Substitutions in a minibinder against an Rrf2 family regulator

The starting design is an 86-residue minibinder that lays two helices and an N-terminal loop against an Rrf2 family transcriptional regulator from Acidimicrobiales. All structures here are predicted, and every binding outcome is computed from them rather than measured.

Target sequence: MRLEILPRTELSLRLLTTIADGSRWRASDLAEQLGTTAPYVAQLVAPLTRVGWIRARPGPNGGHELAVDLRTLSVLDLITVVEGAPESDRCVMADRPCPAPEPCAMHDAWVPARDGLLARLAATPLHESSTHDEPSINHVSEEATS

Starting binder: GGSRRMRRFTRKDLEELAEDFERILRAFERQLRSLRRRARREGDPEAERRLMRAYRYYRRFMRAMMRFLERLERLLFGGAEEAANQ

The binder's loop rests Met6, Arg8 and Phe9 against target Ala123, Glu128 and Thr124, respectively. Its first helix presents Leu17, Phe21, Ile24 and Phe28 to a nonpolar stretch formed by target Leu117, Ala113, Trp110 and Met106, while Glu16 and Asp20 form salt bridges with target Arg120. On the second helix, Tyr57, Arg60 and Phe61 gather around target Met93, and Phe68, Arg71, Leu72, Arg74 and Leu75 cover the target's N-terminal region. All substitutions are in the binder, and this design is the first lead.

The first step is Arg8Thr/Arg53Tyr/Phe61Trp, and its predicted association with the target is disfavored relative to the current lead. In the lead, binder Arg8 meets target Glu128, Arg53 grazes target Glu102, and Phe61 nestles among target Val92, Met93 and Met106. The variant cannot be placed reliably. Tryptophan may be too large for that niche, but the other changes could also be responsible.

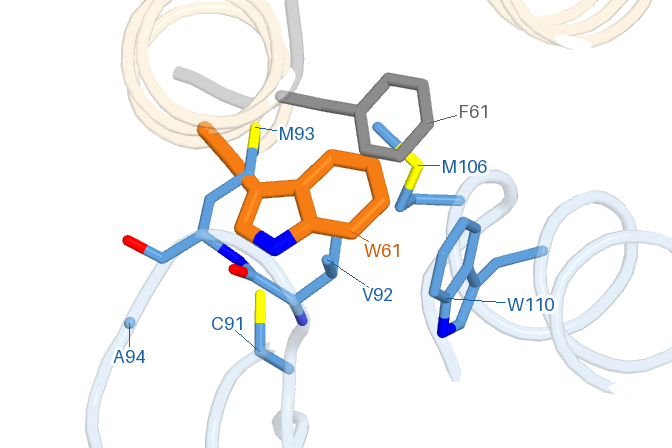
Phe61Trp overlaid on the earlier pose near target Val92, Met93, Met106 and Trp110, with the old side chain gray, the new one orange and target residues blue. Throughout, dashed lines are the polar contacts of just the one model drawn; some don't hold up in repeat predictions, and the text doesn't count them.

Incorporating Phe9His/Phe28Arg/Leu72Phe is predicted to reduce affinity sharply. The original side chains touch target Thr124, Met106 and Ile5, respectively, and no dependable pose emerges without them. Two nonpolar rings become polar or charged, which plausibly costs hydrophobic contact, though their effects cannot be separated from the enlargement at binder position 72.

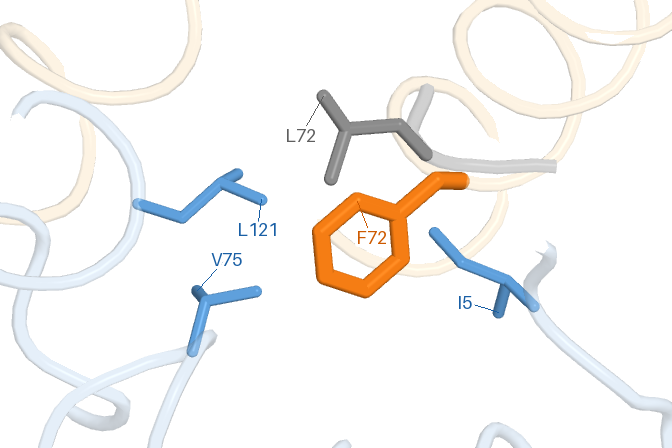
Leu72Phe overlaid on the earlier pose, with target Ile5, Val75 and Leu121.

Next to the current lead, the Asp13Arg/Leu72Tyr variant is expected to bind worse. Binder Asp13 lies at the fringe of target Arg120, so arginine there could bring like charges together. Tyrosine replaces the leucine against target Ile5, but the pose is too uncertain to show where either new side chain goes.

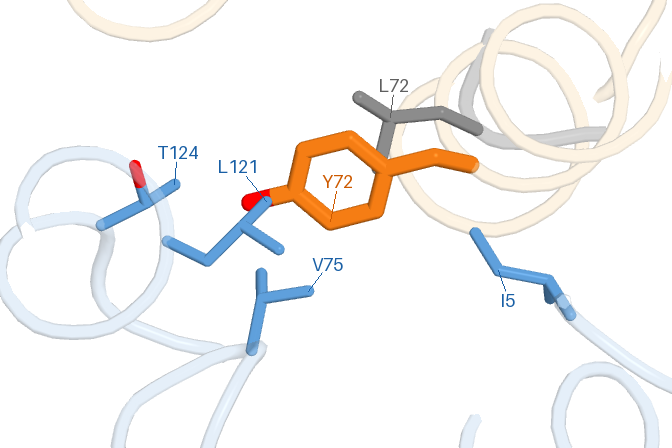
Leu72Tyr overlaid on the earlier pose, with target Ile5, Val75, Leu121 and Thr124.

The modelled interaction of the Arg5Phe/Ala27Ser/Tyr57Glu variant keeps about the strength of the current lead. Binder position 5 has no lasting contact in either form. Position 27 gives up a faint touch on target Ala109, position 57 leaves target Met93, and Leu75 picks up target Thr9. The tyrosine's contact seems dispensable here, and the lead stays unchanged.

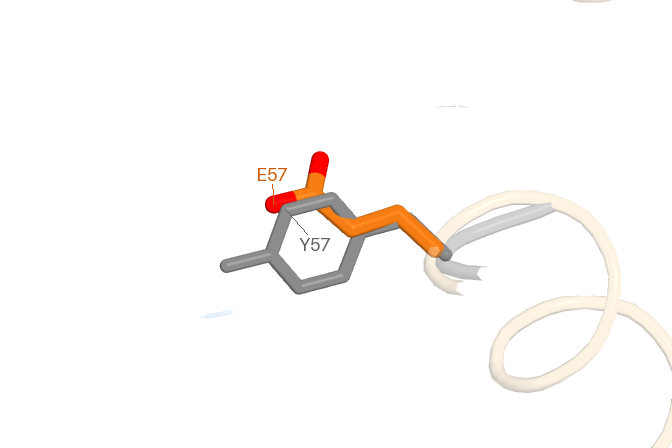
Tyr57Glu with the old binder overlaid on the new pose, where no target residue is near enough to draw.

If the binder is edited by Arg8His/Phe68Pro, it is predicted to bind far less strongly. Binder Phe68 spans target Leu3, Glu4, Ile5 and Leu117, joining two parts of the site, and Arg8 reaches target Glu128. The variant has no trustworthy placement. Proline removes the broad ring and lacks the backbone NH that a helix needs, making it the likelier culprit.

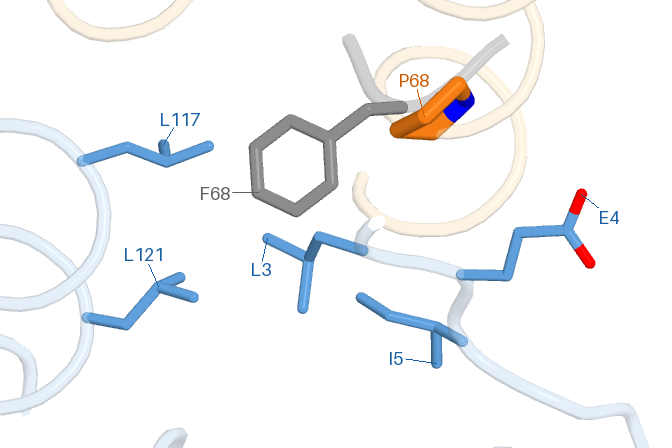
Phe68Pro beside target Leu3, Glu4, Ile5, Leu117 and Leu121.

Arg5Asn/Leu72Trp weakens predicted binding and leaves the pose unresolved. Binder Arg5 has no regular partner to lose, so suspicion falls on position 72, where the rigid tryptophan may fit poorly into the space that leucine fills beside target Ile5.

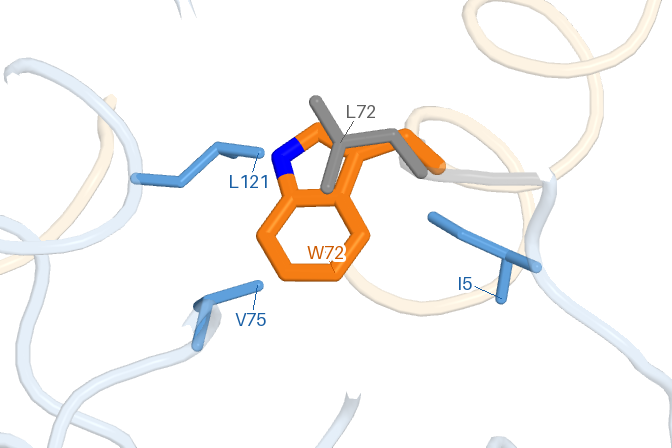
Leu72Trp overlaid on the earlier pose, with target Ile5, Val75 and Leu121.

For the binder carrying Arg59Pro/Leu72Tyr, computed association is roughly on par with the current lead. Position 59 stays clear of the target, while Tyr72 keeps target Ile5 and adds Leu121. The pose shifts: binder Gln31 hydrogen-bonds to the backbone of target Ala105, Ala64 and Leu75 reach target Leu3 and Thr9, and Met6 leaves target Ala123. An aromatic ring can thus fit at position 72, which points toward Asp13Arg as the trouble in the earlier pairing. The lead is retained.

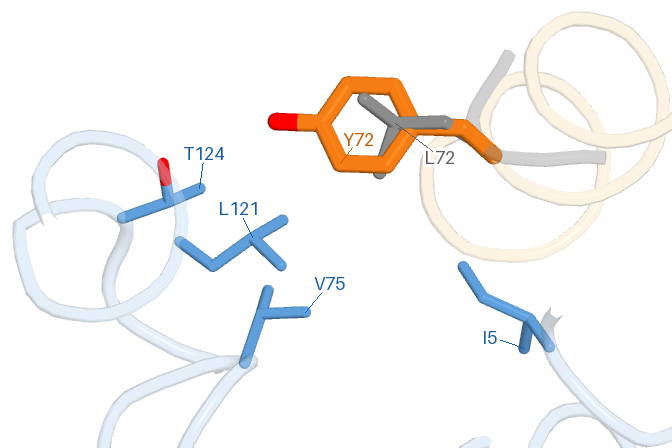
Leu72Tyr among target Ile5, Val75, Leu121 and Thr124.

Incorporating Phe9His/Arg50Val is expected to cut affinity severely. Binder Phe9 leans on target Thr124, Arg50 only brushes target Glu102, and the variant finds no convincing pose. This is another large loss involving His9, suggesting that the loop needs a more hydrophobic ring, although the substitution is not tested alone.

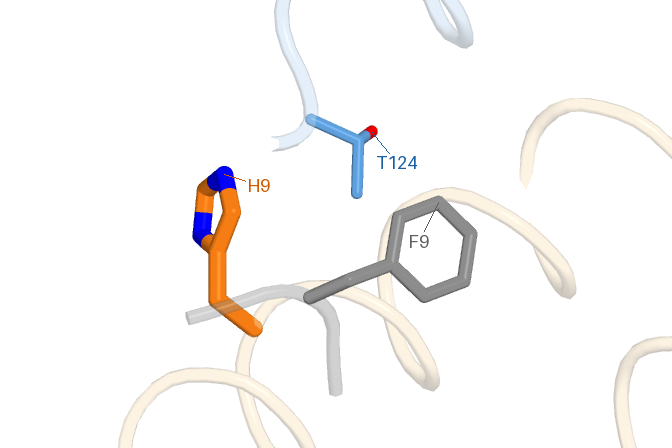
Phe9His overlaid on the earlier pose beside target Thr124.

Compared with the current lead, Glu46Leu/Arg60Lys/Phe61Gly is predicted to bind worse, with no reliable placement. Binder Glu46 is outside the interface, and lysine preserves the charge of Arg60, which lies against target Met93. Gly61 is the most drastic change: it strips away the ring beside target Val92, Met93 and Met106 and may also loosen the helix.

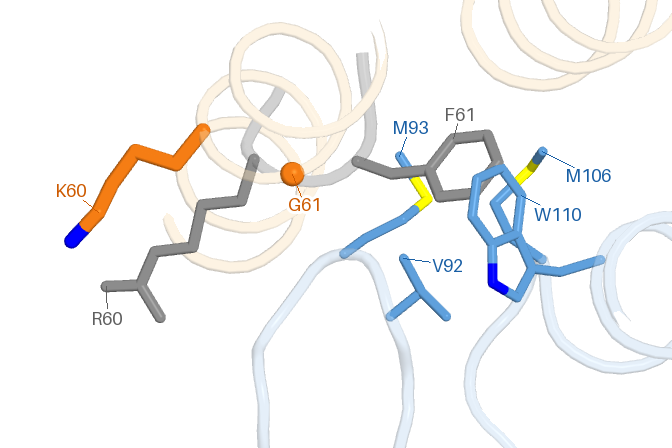
Phe61Gly and Arg60Lys near target Val92, Met93, Met106 and Trp110.

The modelled interaction of the Ile24Val variant gains strength over the current lead. Isoleucine touches target Trp110 and Ala113, whereas valine, one carbon smaller, keeps Trp110. The pose shifts, and binder Asp13 forms a salt bridge with target Arg120. This lone substitution earns the credit, perhaps because a smaller side chain lets the helix settle more favorably. The variant becomes the lead.

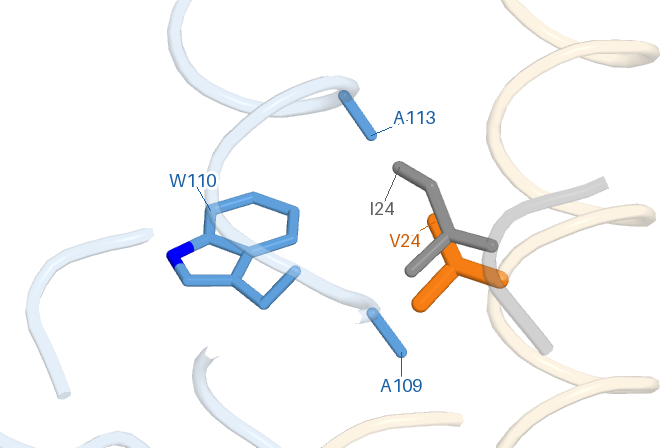
Ile24Val facing target Ala109, Trp110 and Ala113.

Edited by Arg7Lys/Phe21Met/Ala27Met, the binder is expected to hold the target far less strongly, and its pose is uncertain. The replaced residues make only glancing contacts in the lead: Arg7 with target Ala123 to Pro125, Phe21 with target Leu3, Trp110 and Leu117, and Ala27 with target Ala109. These hardly explain so large a loss, though the methionines might disturb how the helix seats.

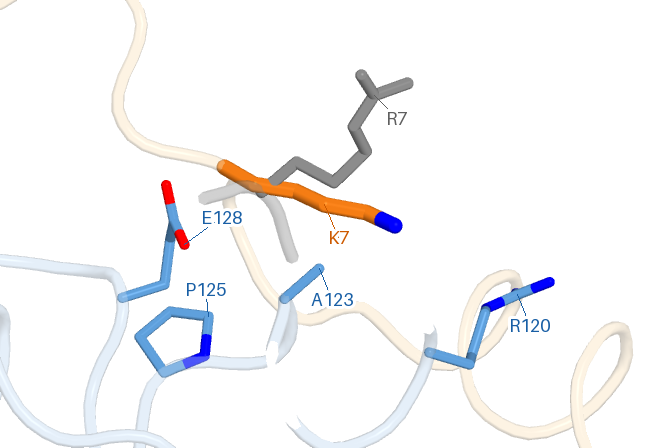
Arg7Lys near target Arg120, Ala123, Pro125 and Glu128.

Met6Pro alone weakens computed binding. In the current lead, binder Met6 reaches across target Thr72, Leu73, Ser74, Ala123 and Pro125, while the short proline ring holds none of them. The pose moves, and binder Asp13 trades its salt bridge with target Arg120 for a hydrogen bond involving the backbone. Methionine's reach appears useful to this lead.

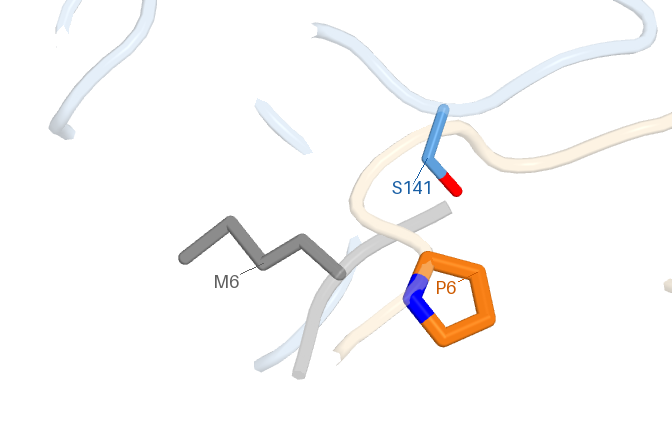
Met6Pro with the old binder overlaid on the new pose, alongside target Ser141.

With Arg4Tyr/Gln31Tyr, predicted association is favored over the current lead. Binder position 4 has no persistent contact before or after. Gln31 touches target Met106, whereas Tyr31 lies against target Met93 and Ala105. An aromatic face suits such nonpolar neighbors, so Tyr31 is the probable contributor, though it is not isolated. Both substitutions carry forward.

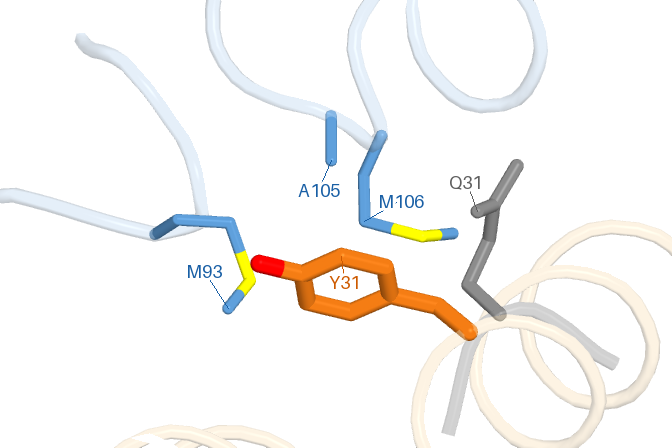
Gln31Tyr beside target Met93, Ala105 and Met106.

Incorporating Leu17Ile/Tyr57Arg/Arg71Lys is predicted to boost affinity. Ile17 keeps leucine's contacts with target Leu117 and Arg120. Arg57 gives up target Ala94 but stays against Met93 and hydrogen-bonds to its backbone. Lys71 preserves the salt bridge with target Glu10, trades contact with target Pro7 for a closer fit to Glu10, and hydrogen-bonds to the backbone of target Ile5. Binder Phe21 and Tyr31 gain target Leu3 and Met106, while Leu72 eases off target Ile5. The added hydrogen bonds may explain the gain, and all three substitutions enter the lead.

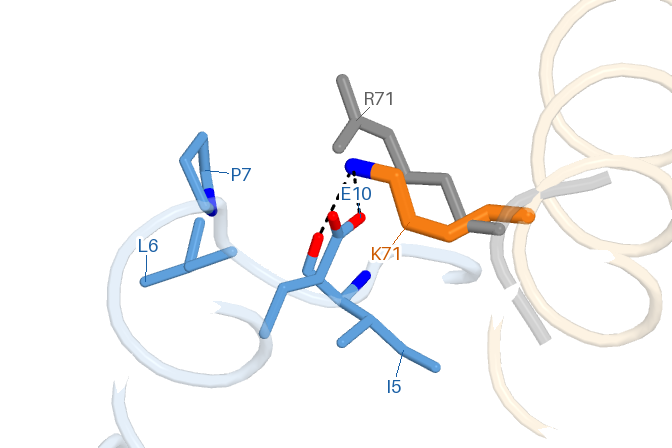
Arg71Lys among target Ile5, Leu6, Pro7 and Glu10.

Next to the current lead, Arg8Gln/Ile17Ala/Phe28His is expected to bind far worse. Gln8 still touches target Glu128 but cannot keep arginine's salt bridge. Ala17 loses target Arg120 and scarcely reaches Leu117, and His28 offers a more polar ring to target Met93 and Met106. Binder Phe9 gains target Leu117, Arg120 and Leu121, but Phe21, Tyr31 and Lys71 each lose contact. Lost charge pairing and poorer hydrophobic packing may both contribute.

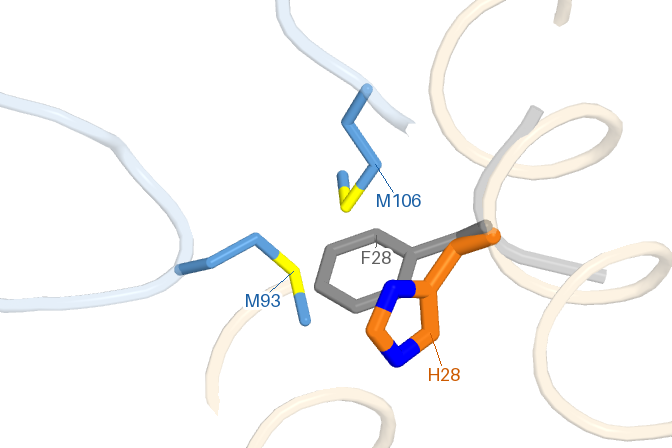
Phe28His against target Met93 and Met106.

The modelled interaction of Glu16Arg/Leu72Lys loses a great deal of strength against the current lead. Reversing the charge at binder position 16 removes a salt bridge with target Arg120. Lys72 touches target Ile5 and Leu121 more than leucine does, but brings a charge into nonpolar surroundings. Binder Phe9 moves from target Thr124 to Arg120, Arg57 loses its hydrogen bond, and Tyr31 leaves target Met106. Either new charge could be at fault.

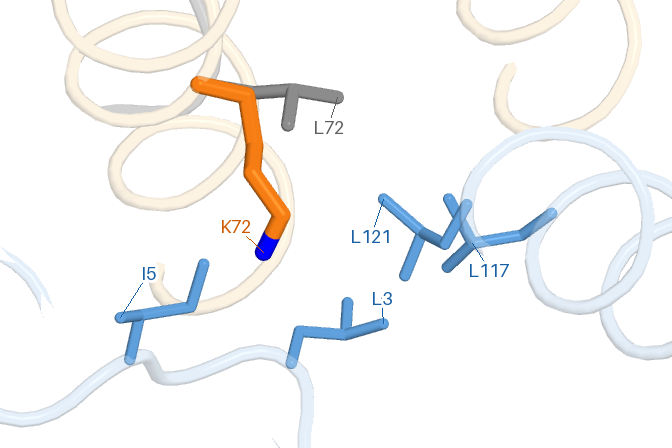
Leu72Lys among target Leu3, Ile5, Leu117 and Leu121.

If edited by Arg8Asn/Arg57Tyr, the binder is predicted to bind less strongly. Asn8 loses the salt bridge with target Glu128 and only skims target Ala123 and Pro125. Tyr57 remains against target Met93 without the backbone hydrogen bond, and binder Lys71 disengages from target Glu10. The loss of these polar links offers a reasonable explanation.

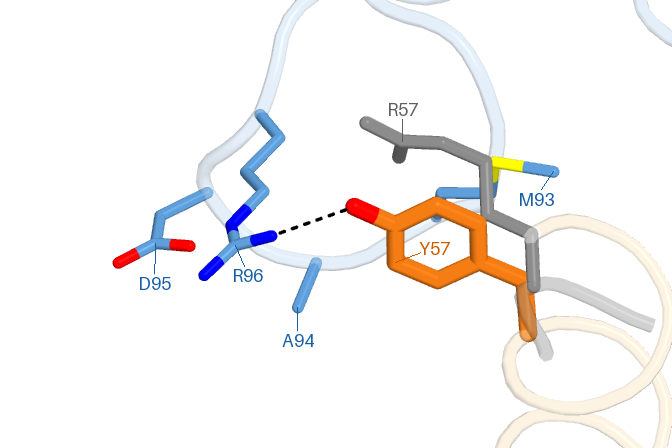
Arg57Tyr beside target Met93, Ala94, Asp95 and Arg96.

Met6Pro/Phe77Leu/Gly79Pro leaves computed binding about as it is. Binder positions 77 and 79 stay off the target, and Pro6 exchanges methionine's broad contact for a light touch on target Pro125 and Ser129. In the shifted pose, binder Phe61 gains target Met93 and Leu75 gains target Ile5, while Arg7 and Arg57 lose hydrogen bonds and Tyr31 leaves target Met93. The cost of Pro6 apparently depends on context, and the lead is unchanged.

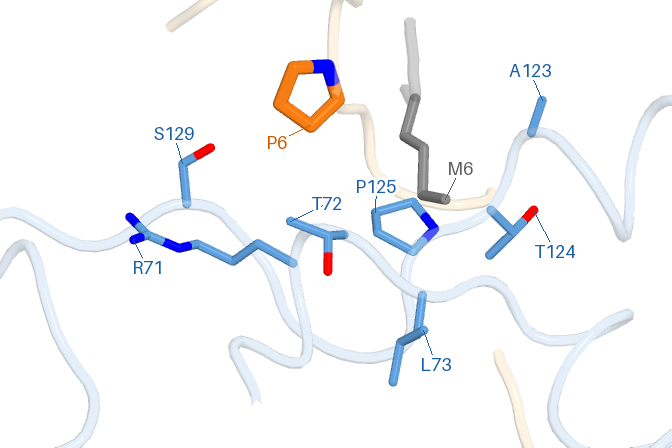
Met6Pro near target Thr72, Leu73, Ala123, Pro125 and Ser129.

The best design overall carries Arg4Tyr/Leu17Ile/Ile24Val/Gln31Tyr/Tyr57Arg/Arg71Lys. It is predicted to bind far better than the start, with a confidently modelled interface.

Final binder: GGSYRMRRFTRKDLEEIAEDFERVLRAFERYLRSLRRRARREGDPEAERRLMRAYRRYRRFMRAMMRFLEKLERLLFGGAEEAANQ

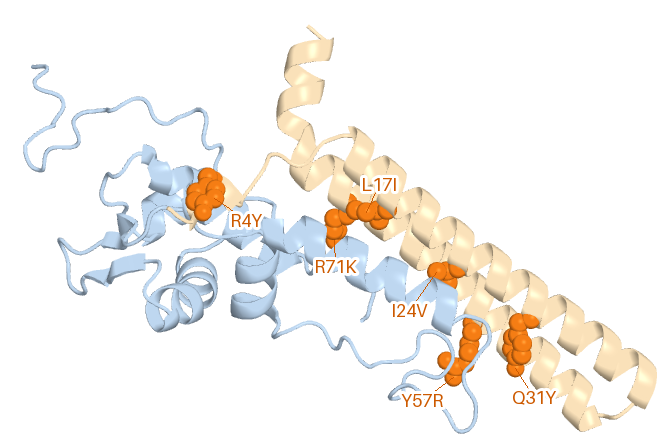
The final complex, with the target pale blue, the binder pale orange and side chains that differ from the start as orange spheres.

For this target, the predictions favor a hydrophobic core edged by matched charges. Binder Phe28, Tyr31 and Phe61 supply rings for the patch around target Val92, Met93, Met106 and Trp110, and Phe21 and Phe68 cover target Leu3 and its neighbors. Aliphatic Ile17 and Leu75 meet target Leu117 and Leu13, and the smaller valine is preferred over isoleucine at position 24, facing target Ala109 and Trp110. In the loop, Met6 and Phe9 supply nonpolar contact along target Ala123 to Pro125.

Around that core, the models favor acidic binder residues at 13 and 16 for target Arg120, arginine at 8 for target Glu128, and lysine at 71 for target Glu10, with Arg57 and Lys71 donating hydrogen bonds to the target backbone. They argue against positive charge at 13 or 16, polar replacements for Phe9 or Phe28, alanine at 17, glycine or tryptophan at 61, and proline at 68. No replacement for Leu72 comes with a predicted gain, although tyrosine can be tolerated. Most of these preferences are inferred from combined substitutions, and Ile24Val is the only gain traced to a single change.